# Reading a nanobody interface with a Paenibacillus DUF5659 protein

The target, a DUF5659 domain-containing protein from Paenibacillus (possibly a single domain of it): MFSENEFYYCYSMKLFKFLRMDRNISFICSGLHEKSMQKFWQFKRTEDLNKALLDFSQRHYESNKQ

The starting binder, a nanobody (VHH): QVQLVESGGGLVQPGGSLRLSCAASGFTFNSYLMGWFRQDPGKEREFVAALLEGSTTAAYADSVKGRFTISRDNAKNTLYLQMNNPKPEDTAVYYCARTRPGYVTVNPDDYDYWGQGTQVTVSS

Modelled complex:
């Protein structure tokens, strides 16, 4: 059985803006990775999040095709 | 051991239909995003369709939208691609693939297991 509380950690400002501003998906918290000091946003892995991640991936993939 | 085995390819006429199958074993089938890709000789693999784990939510390449449908049967551990109204441009080797754990992506570089492929040829 997979974890129902699985989380997604976003380290990309572009992706964060898409999730928050285009898709209105709220994050749980944000912070800095202790070793790398990279900013991240923690999201609960929901159906809505996974749909948004898939859509973002497709837009990126299709825009980069030769 | 993870295995993906495609079947159902062959010769199909434009405007007909064909259903590809991908039998999966060696992993918890419904826990991964699965995809179909295709490749012409000498070219890179091209995204065709992807299906979210535990869901009917899918993404499709623009070139196949409205004609192809991805689905899965969790009881049979089988992924499907229903190809309606195929065109000569759809001629390719079709591959079934599984993402890396936790990935939600249509980029072939992020898929870690691939089937052997099945040839689909669309002719008059």
């Amino acid at each position: 059985m997979f974890s129902e509380n699985e989380f997604y950690y976003c380290y990309s400002m572009k992706l964060f803006k898409f999730l928050r501003m285009d898709r209105n998906i709220s994050f749980i918290c944000s912070g800095l990775h202790e070793k790398s000091m990279q900013k991240f946003w923690q999201f609960k892995r929901t159906e809505d999040l996974n749909k948004a991640l898939l859509d973002f991936s497709q837009r990126h993939y299709e825009s980069n095709k030769q | 051991q993870v295995q993906l085995v495609e079947s159902g390819g062959g010769l199909v006429q434009p405007g007909g239909s064909l259903r590809l199958s991908c039998a999966a074993s060696g992993f918890t089938f419904n826990s991964y995003l699965m995809g179909w890709f295709r490749q012409d000789p000498g070219k890179e693999r091209e995204f065709v369709a992807a299906l979210l784990e535990g869901s009917t939510t899918a993404a499709y390449a623009d070139s196949v939208k409205g004609r192809f449908t991805i689905s899965r049967d969790n009881a049979k551990n089988t992924l499907y691609l229903q190809m309606n109204n195929p065109k000569p441009e759809d001629t390719a080797v079709y591959y079934c693939a599984r993402t890396r754990p936790g990935y939600v992506t249509v980029n072939p570089d992020d898929y870690d297991y691939w089937g052997q492929g099945t040839q689909v040829t669309v002719s008059s």

The site is mainly a helical face running from target E47 to K65, with hydrophobic L53, L54 and Y61 set among polar residues and R45 in an adjoining loop. The nanobody meets it chiefly through CDR2, CDR3 and part of its framework. Numbering is sequential along each chain and follows no antibody scheme.

Every structure here, and every gain, loss or lack of change, is computed rather than measured. Each variant is made from, and compared with, the incumbent, the best design so far.

## CDR3 beside target S57 and R45

Binder T105 in CDR3 hydrogen-bonds to target S57. What does T105A do?

The predicted effect is strongly negative, and the starting design remains the incumbent. The variant cannot be placed reliably on the target, so its contacts are unknown. Alanine has no hydroxyl, which suggests that the bond to S57 helps anchor the loop.

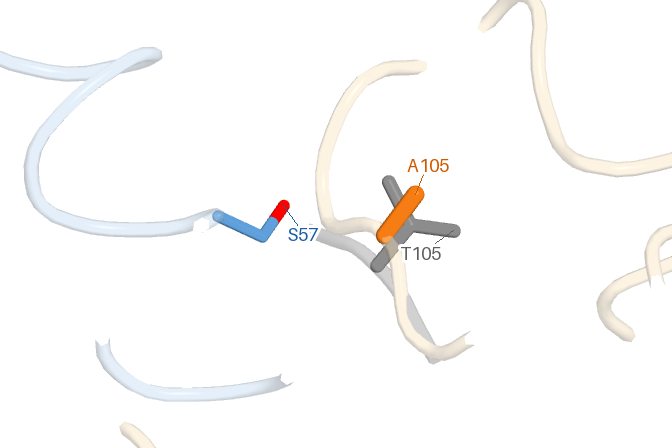
T105A laid onto the earlier design's pose, with the old side chain in gray, the new one in orange and target S57 in blue. Throughout, dashed lines are the polar contacts of just the one model drawn; some don't hold up in repeat predictions, and the text doesn't count them.

Binder G102, also in CDR3, makes a backbone hydrogen bond to target R45. How does G102L fare?

This swap is predicted to stabilize the complex and is carried forward. Leucine keeps the backbone bond and adds packing against target N5. The gain probably comes from covering surface that glycine, with no side chain, cannot reach.

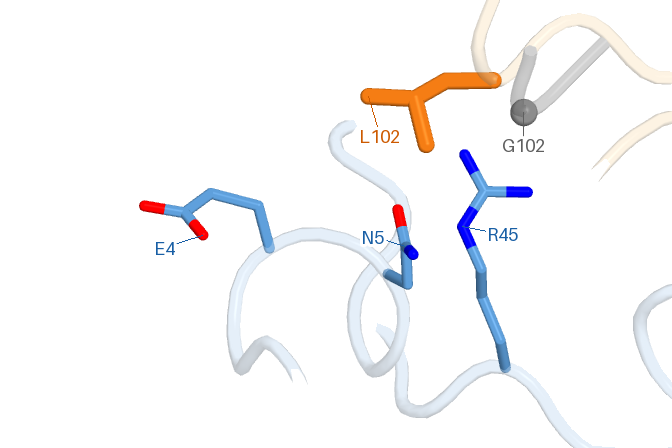
G102L with target E4, N5 and R45.

## CDR2 and CDR3 around target N50 and L54

In CDR2, binder T57 hydrogen-bonds to target E47 and rests against N50 and K51. What follows from T57Y?

The predicted effect is positive, and Y57 joins the incumbent. Tyrosine lies along target K51, L54 and D55, hydrogen-bonding to D55 instead of E47. Binder L52 also gains contact with target K51, and binder A59 and D62 with target Q58. A broad ring with a polar tip seems to suit this mixed hydrophobic and charged patch.

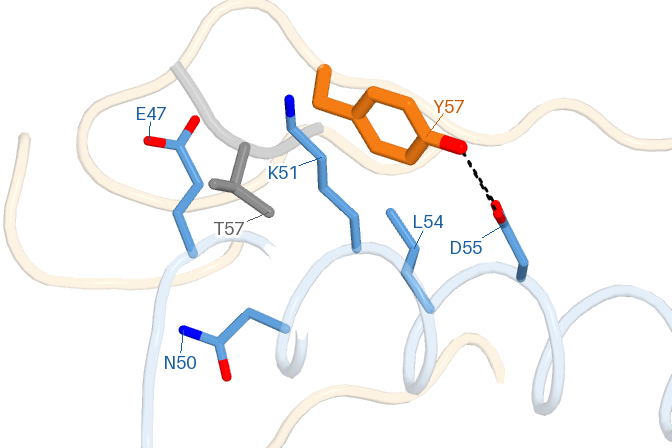
T57Y with target E47, N50, K51, L54 and D55.

Binder L52 in CDR2 touches target N50, K51 and L54, while binder L102 meets target N5 and R45. What happens with L52Y + L102F?

The pair is predicted to destabilize the complex greatly and is dropped. F102 keeps leucine's contacts, whereas Y52 leaves K51 and L54 to sit against target E47 and N50, hydrogen-bonding to the latter. Nearby contacts with target D55 and Q58 are also lost. The rearrangement points toward position 52, but this variant cannot separate the two swaps.

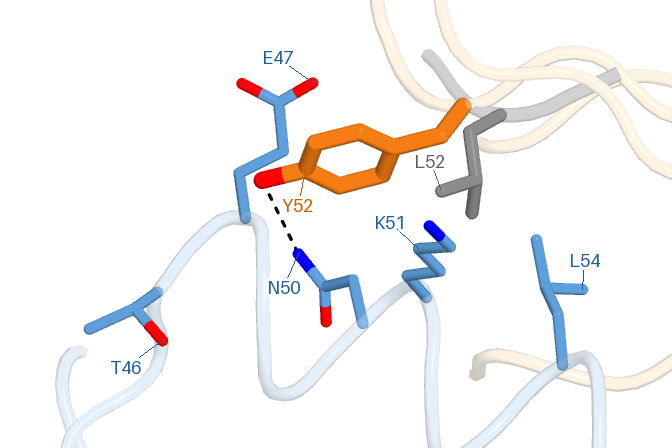
L52Y with target T46, E47, N50, K51 and L54.

Binder V104 in CDR3 sits against target N50, L53 and L54, sharing N50 and L54 with binder L52. How does L52I + V104A compare?

Its predicted effect is negative, so the incumbent stands. Both new residues keep the old partners, but binder A59 loses its contact with target Q58, and binder D62 its hydrogen bonds to target Q58 and E62. A smaller side chain at 104 or different branching at 52 may fit less snugly, and either could be responsible.

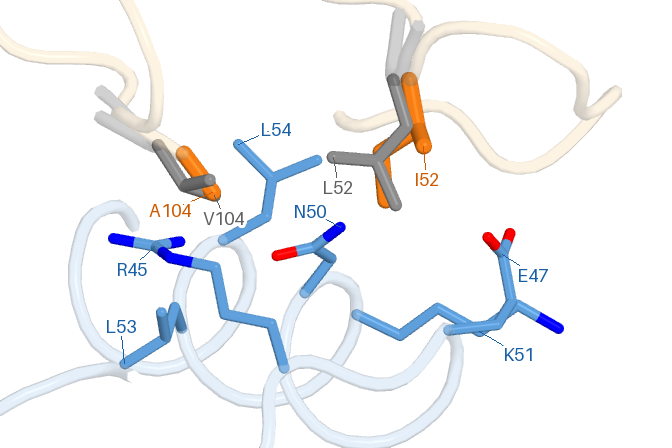
L52I + V104A with target R45, E47, N50, K51, L53 and L54.

## The helical face around target D55, S57 and Q58

Binder T105 still supplies its hydrogen bond to target S57. What is the effect of T105Q?

Glutamine is predicted to destabilize the complex severely, and threonine stays. No dependable binding arrangement emerges. Since alanine also fares badly, the position probably needs a hydrogen-bonding group at threonine's short reach, which glutamine's longer, flexible side chain does not reproduce.

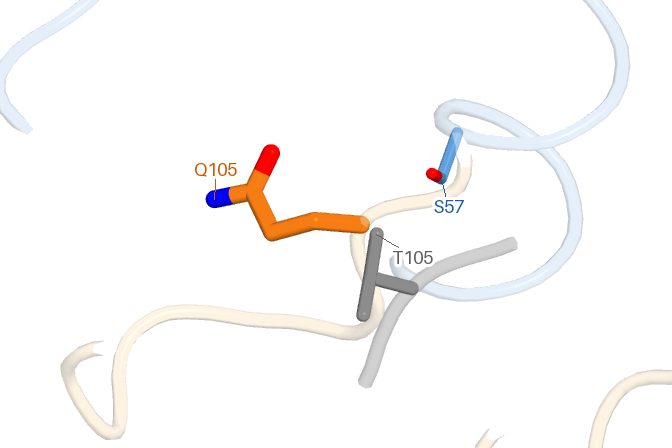
T105Q with target S57.

Binder A59 in CDR2 lies against target L54 and Q58. What comes of A59Y?

The predicted effect is negative, and alanine is retained. Tyrosine contacts target L54 and D55 and hydrogen-bonds to D55, but the nanobody shifts. Binder F47 loses its packing and backbone bond with target Y61, and binder L52 loses target K51. The ring apparently finds room only at the expense of contacts elsewhere.

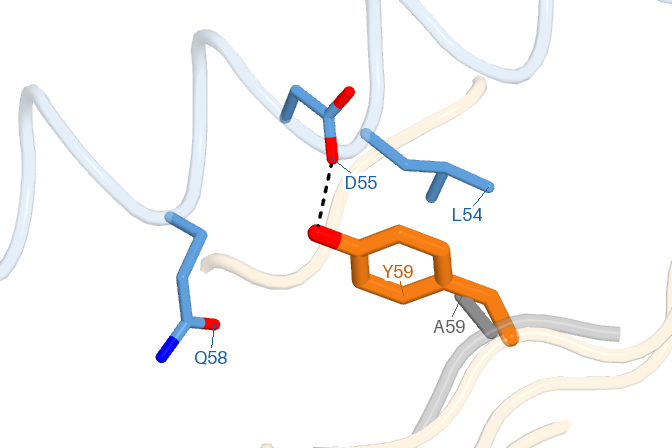
A59Y with target L54, D55 and Q58, the old binder laid onto the new pose.

Binder Y57 covers target K51, L54 and D55 and hydrogen-bonds to D55. Where does Y57K lead?

It has a large negative predicted effect and is discarded. There is no trustworthy pose from which to read contacts. Lysine could in principle pair with D55, but it lacks the ring's packing surface and would bring positive charge near target K51, both plausible costs.

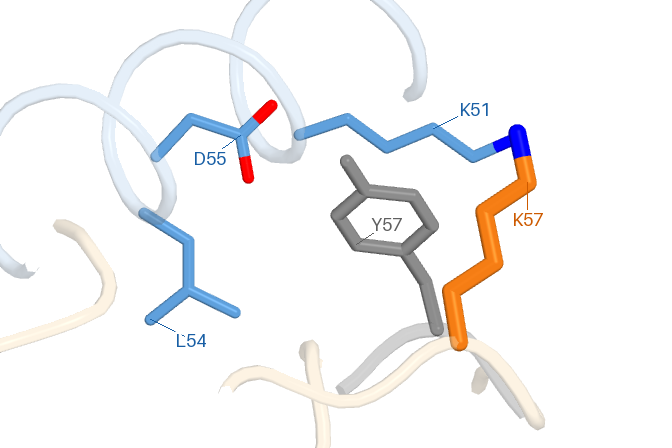
Y57K laid onto the earlier design's pose, with target K51, L54 and D55.

Binder N107 in CDR3 only grazes target S57. What does N107A do?

The predicted effect is about neutral, and the swap is not kept. Alanine brushes S57 just as lightly, although binder D62 loses its hydrogen bond to target Q58. The asparagine side chain seems to contribute little.

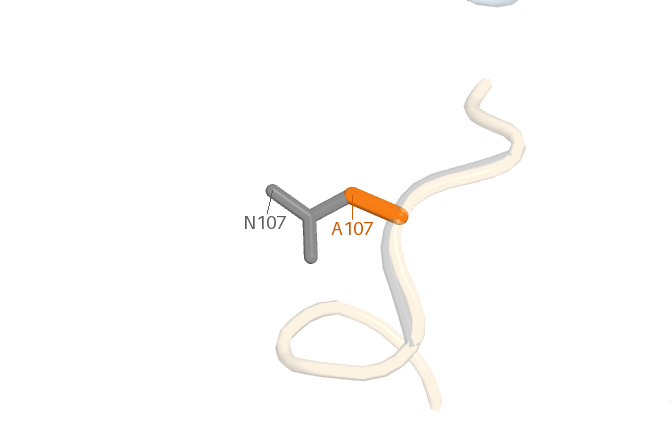
N107A, with no target residue near enough to draw.

Binder Y57 spans target K51, L54 and D55, and binder A59 meets target L54 and Q58. How does Y57L + A59I turn out?

Together they are predicted to destabilize the complex sharply, leaving the incumbent in place. L57 touches target N50, K51 and L54 but has no bond to D55, while I59 keeps alanine's partners. Binder L52 loses target K51 and L54, and binder D62 its bond to target Q58, though new contacts form at target Y61. The missing tyrosine, extra bulk at 59, or both may be the cause.

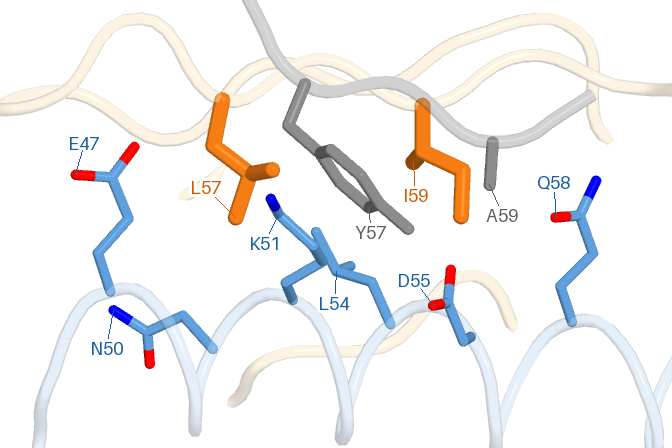
Y57L + A59I with target E47, N50, K51, L54, D55 and Q58.

## The rim of the interface and the CDR2 patch

In CDR3, binder N107 and P108 make only glancing contact with target S57 and Y61, respectively. What results from N107T + P108R?

The predicted effect is positive, and both swaps enter the incumbent. T107 still just skims S57, R108 has no lasting target partner, and binder F47 loses its backbone bond to target Y61. These contacts do not explain the gain, and neither swap can be credited alone.

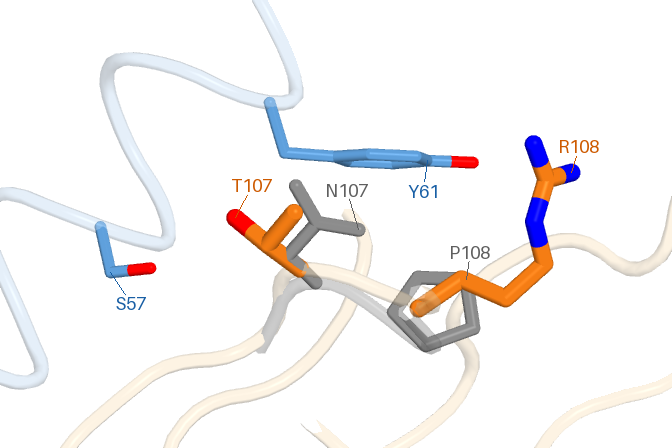
N107T + P108R with target S57 and Y61.

Binder T56 in CDR2 has no consistent contact with the target. How does T56D fare?

Predicted stability is essentially unchanged, so T56 stays. Aspartate finds no regular partner either, probably leaving its charge too far from the target to matter.

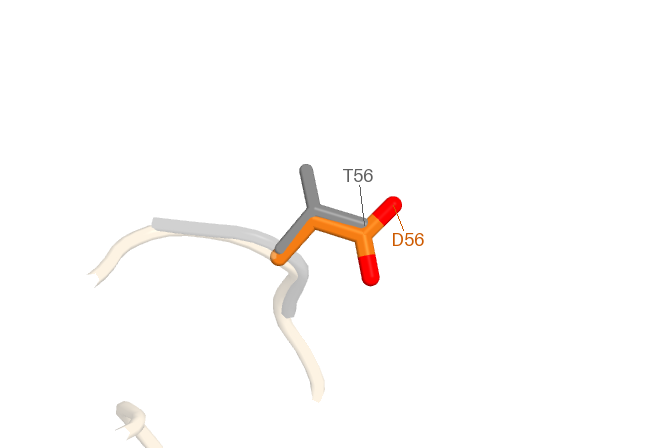
T56D, with no target residue close enough to show.

Binder L52 now rests against target N50 and K51. What does L52Y do on its own?

It is predicted to destabilize the complex strongly and is set aside. Tyrosine retains only N50, while binder L33 picks up target L54. The ring is probably too bulky or rigid for this spot. This swap could therefore account for the outcome of L52Y + L102F, though the effect of L102F alone remains unknown.

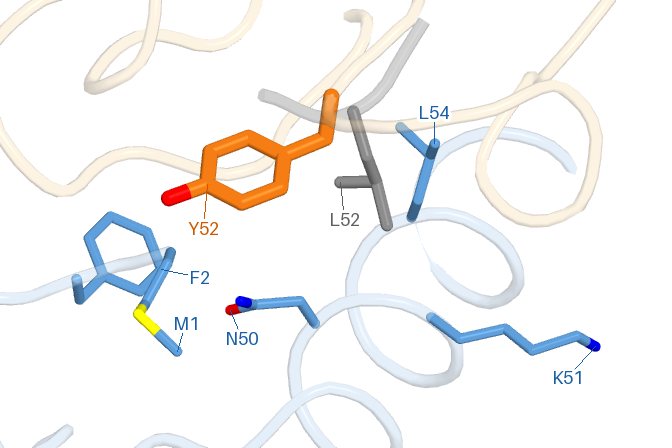
L52Y with target M1, F2, N50, K51 and L54.

Binder F29 in CDR1 makes no sustained contact with the target. What follows from F29I?

The swap is predicted to be roughly neutral and is not adopted. Isoleucine likewise stays out of the interface, and may serve about as well as phenylalanine within the nanobody.

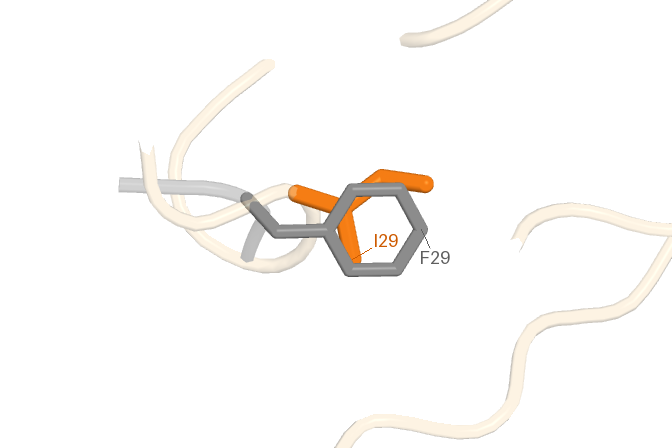
F29I, with no target residue within drawing range.

Binder T99 in CDR3 also lacks a regular target partner. What happens with T99A?

Little changes in the predicted stability, and the incumbent holds. Alanine forms no persistent contact either. The contrast with T105A suggests that a threonine's value depends on whether its hydroxyl has a partner across the interface.

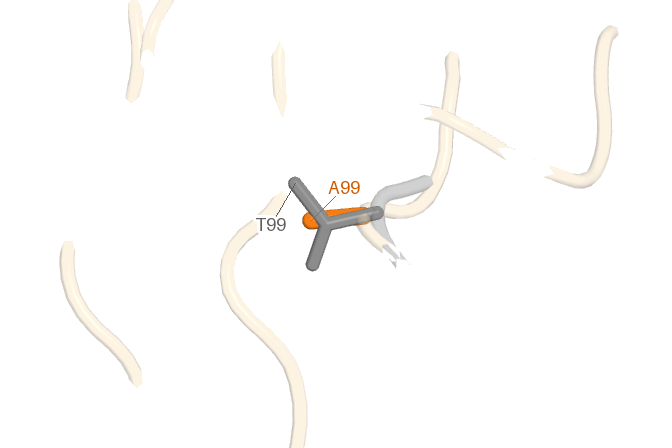
T99A, with no target residue near enough to appear.

Binder L52 continues to lie against target N50 and K51. How does L52A compare?

The predicted effect is negative, so leucine remains. Alanine loses both contacts and only brushes target L54, which binder L33 now touches. With tyrosine also disfavored, the position appears to prefer a medium-sized aliphatic side chain.

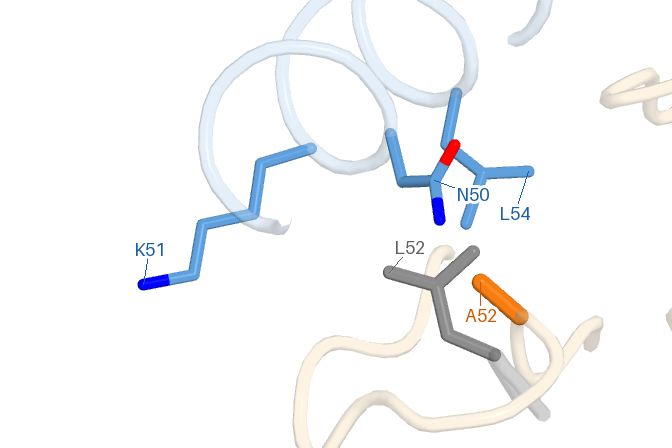
L52A with target N50, K51 and L54.

## The whole interface

The best design overall carries T57Y + G102L + N107T + P108R: QVQLVESGGGLVQPGGSLRLSCAASGFTFNSYLMGWFRQDPGKEREFVAALLEGSTYAAYADSVKGRFTISRDNAKNTLYLQMNNPKPEDTAVYYCARTRPLYVTVTRDDYDYWGQGTQVTVSS

Relative to the start, these swaps are predicted to stabilize the complex greatly, although confidence in the modelled interface is only moderate.

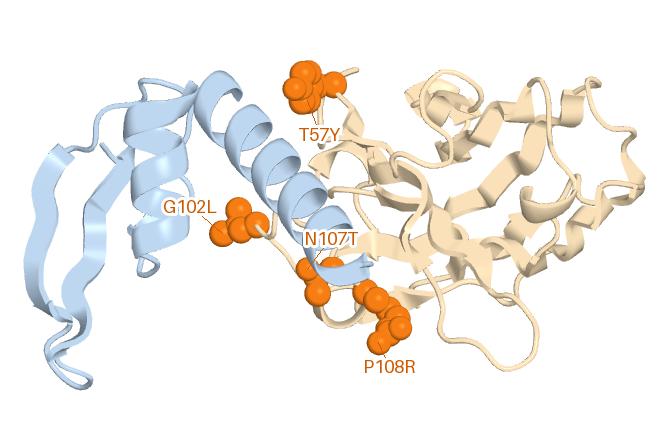
The final complex, with the target in pale blue, the binder in pale orange and the side chains that differ from the start as orange spheres.

In CDR3, the predictions favor threonine at 105 for its short hydrogen bond to target S57, and leucine over glycine at 102 for packing against target N5. Binder V104 covers target N50, L53 and L54, and binder V106 spans target S57, Q58 and Y61, though neither is tested alone. T107 and R108 are favored as a pair, for reasons that remain unclear.

The framework extends the interface, with binder F47 against target Y61 and binder Y60 and D62 hydrogen-bonding to target Q58. Binder D62 also sits close to the like-charged target E62. No variant tests these positions.

In CDR2, the predictions favor tyrosine at 57, lying across target K51 and L54 and bonding to D55, with mid-sized leucine at binder position 52 and small alanine at 59. They argue against lysine at 57, tyrosine or alanine at 52, a bulky ring at 59, and alanine or glutamine at 105. A new hydrogen bond appears to be a poor trade when the side chain that brings it displaces neighboring contacts along the helical face.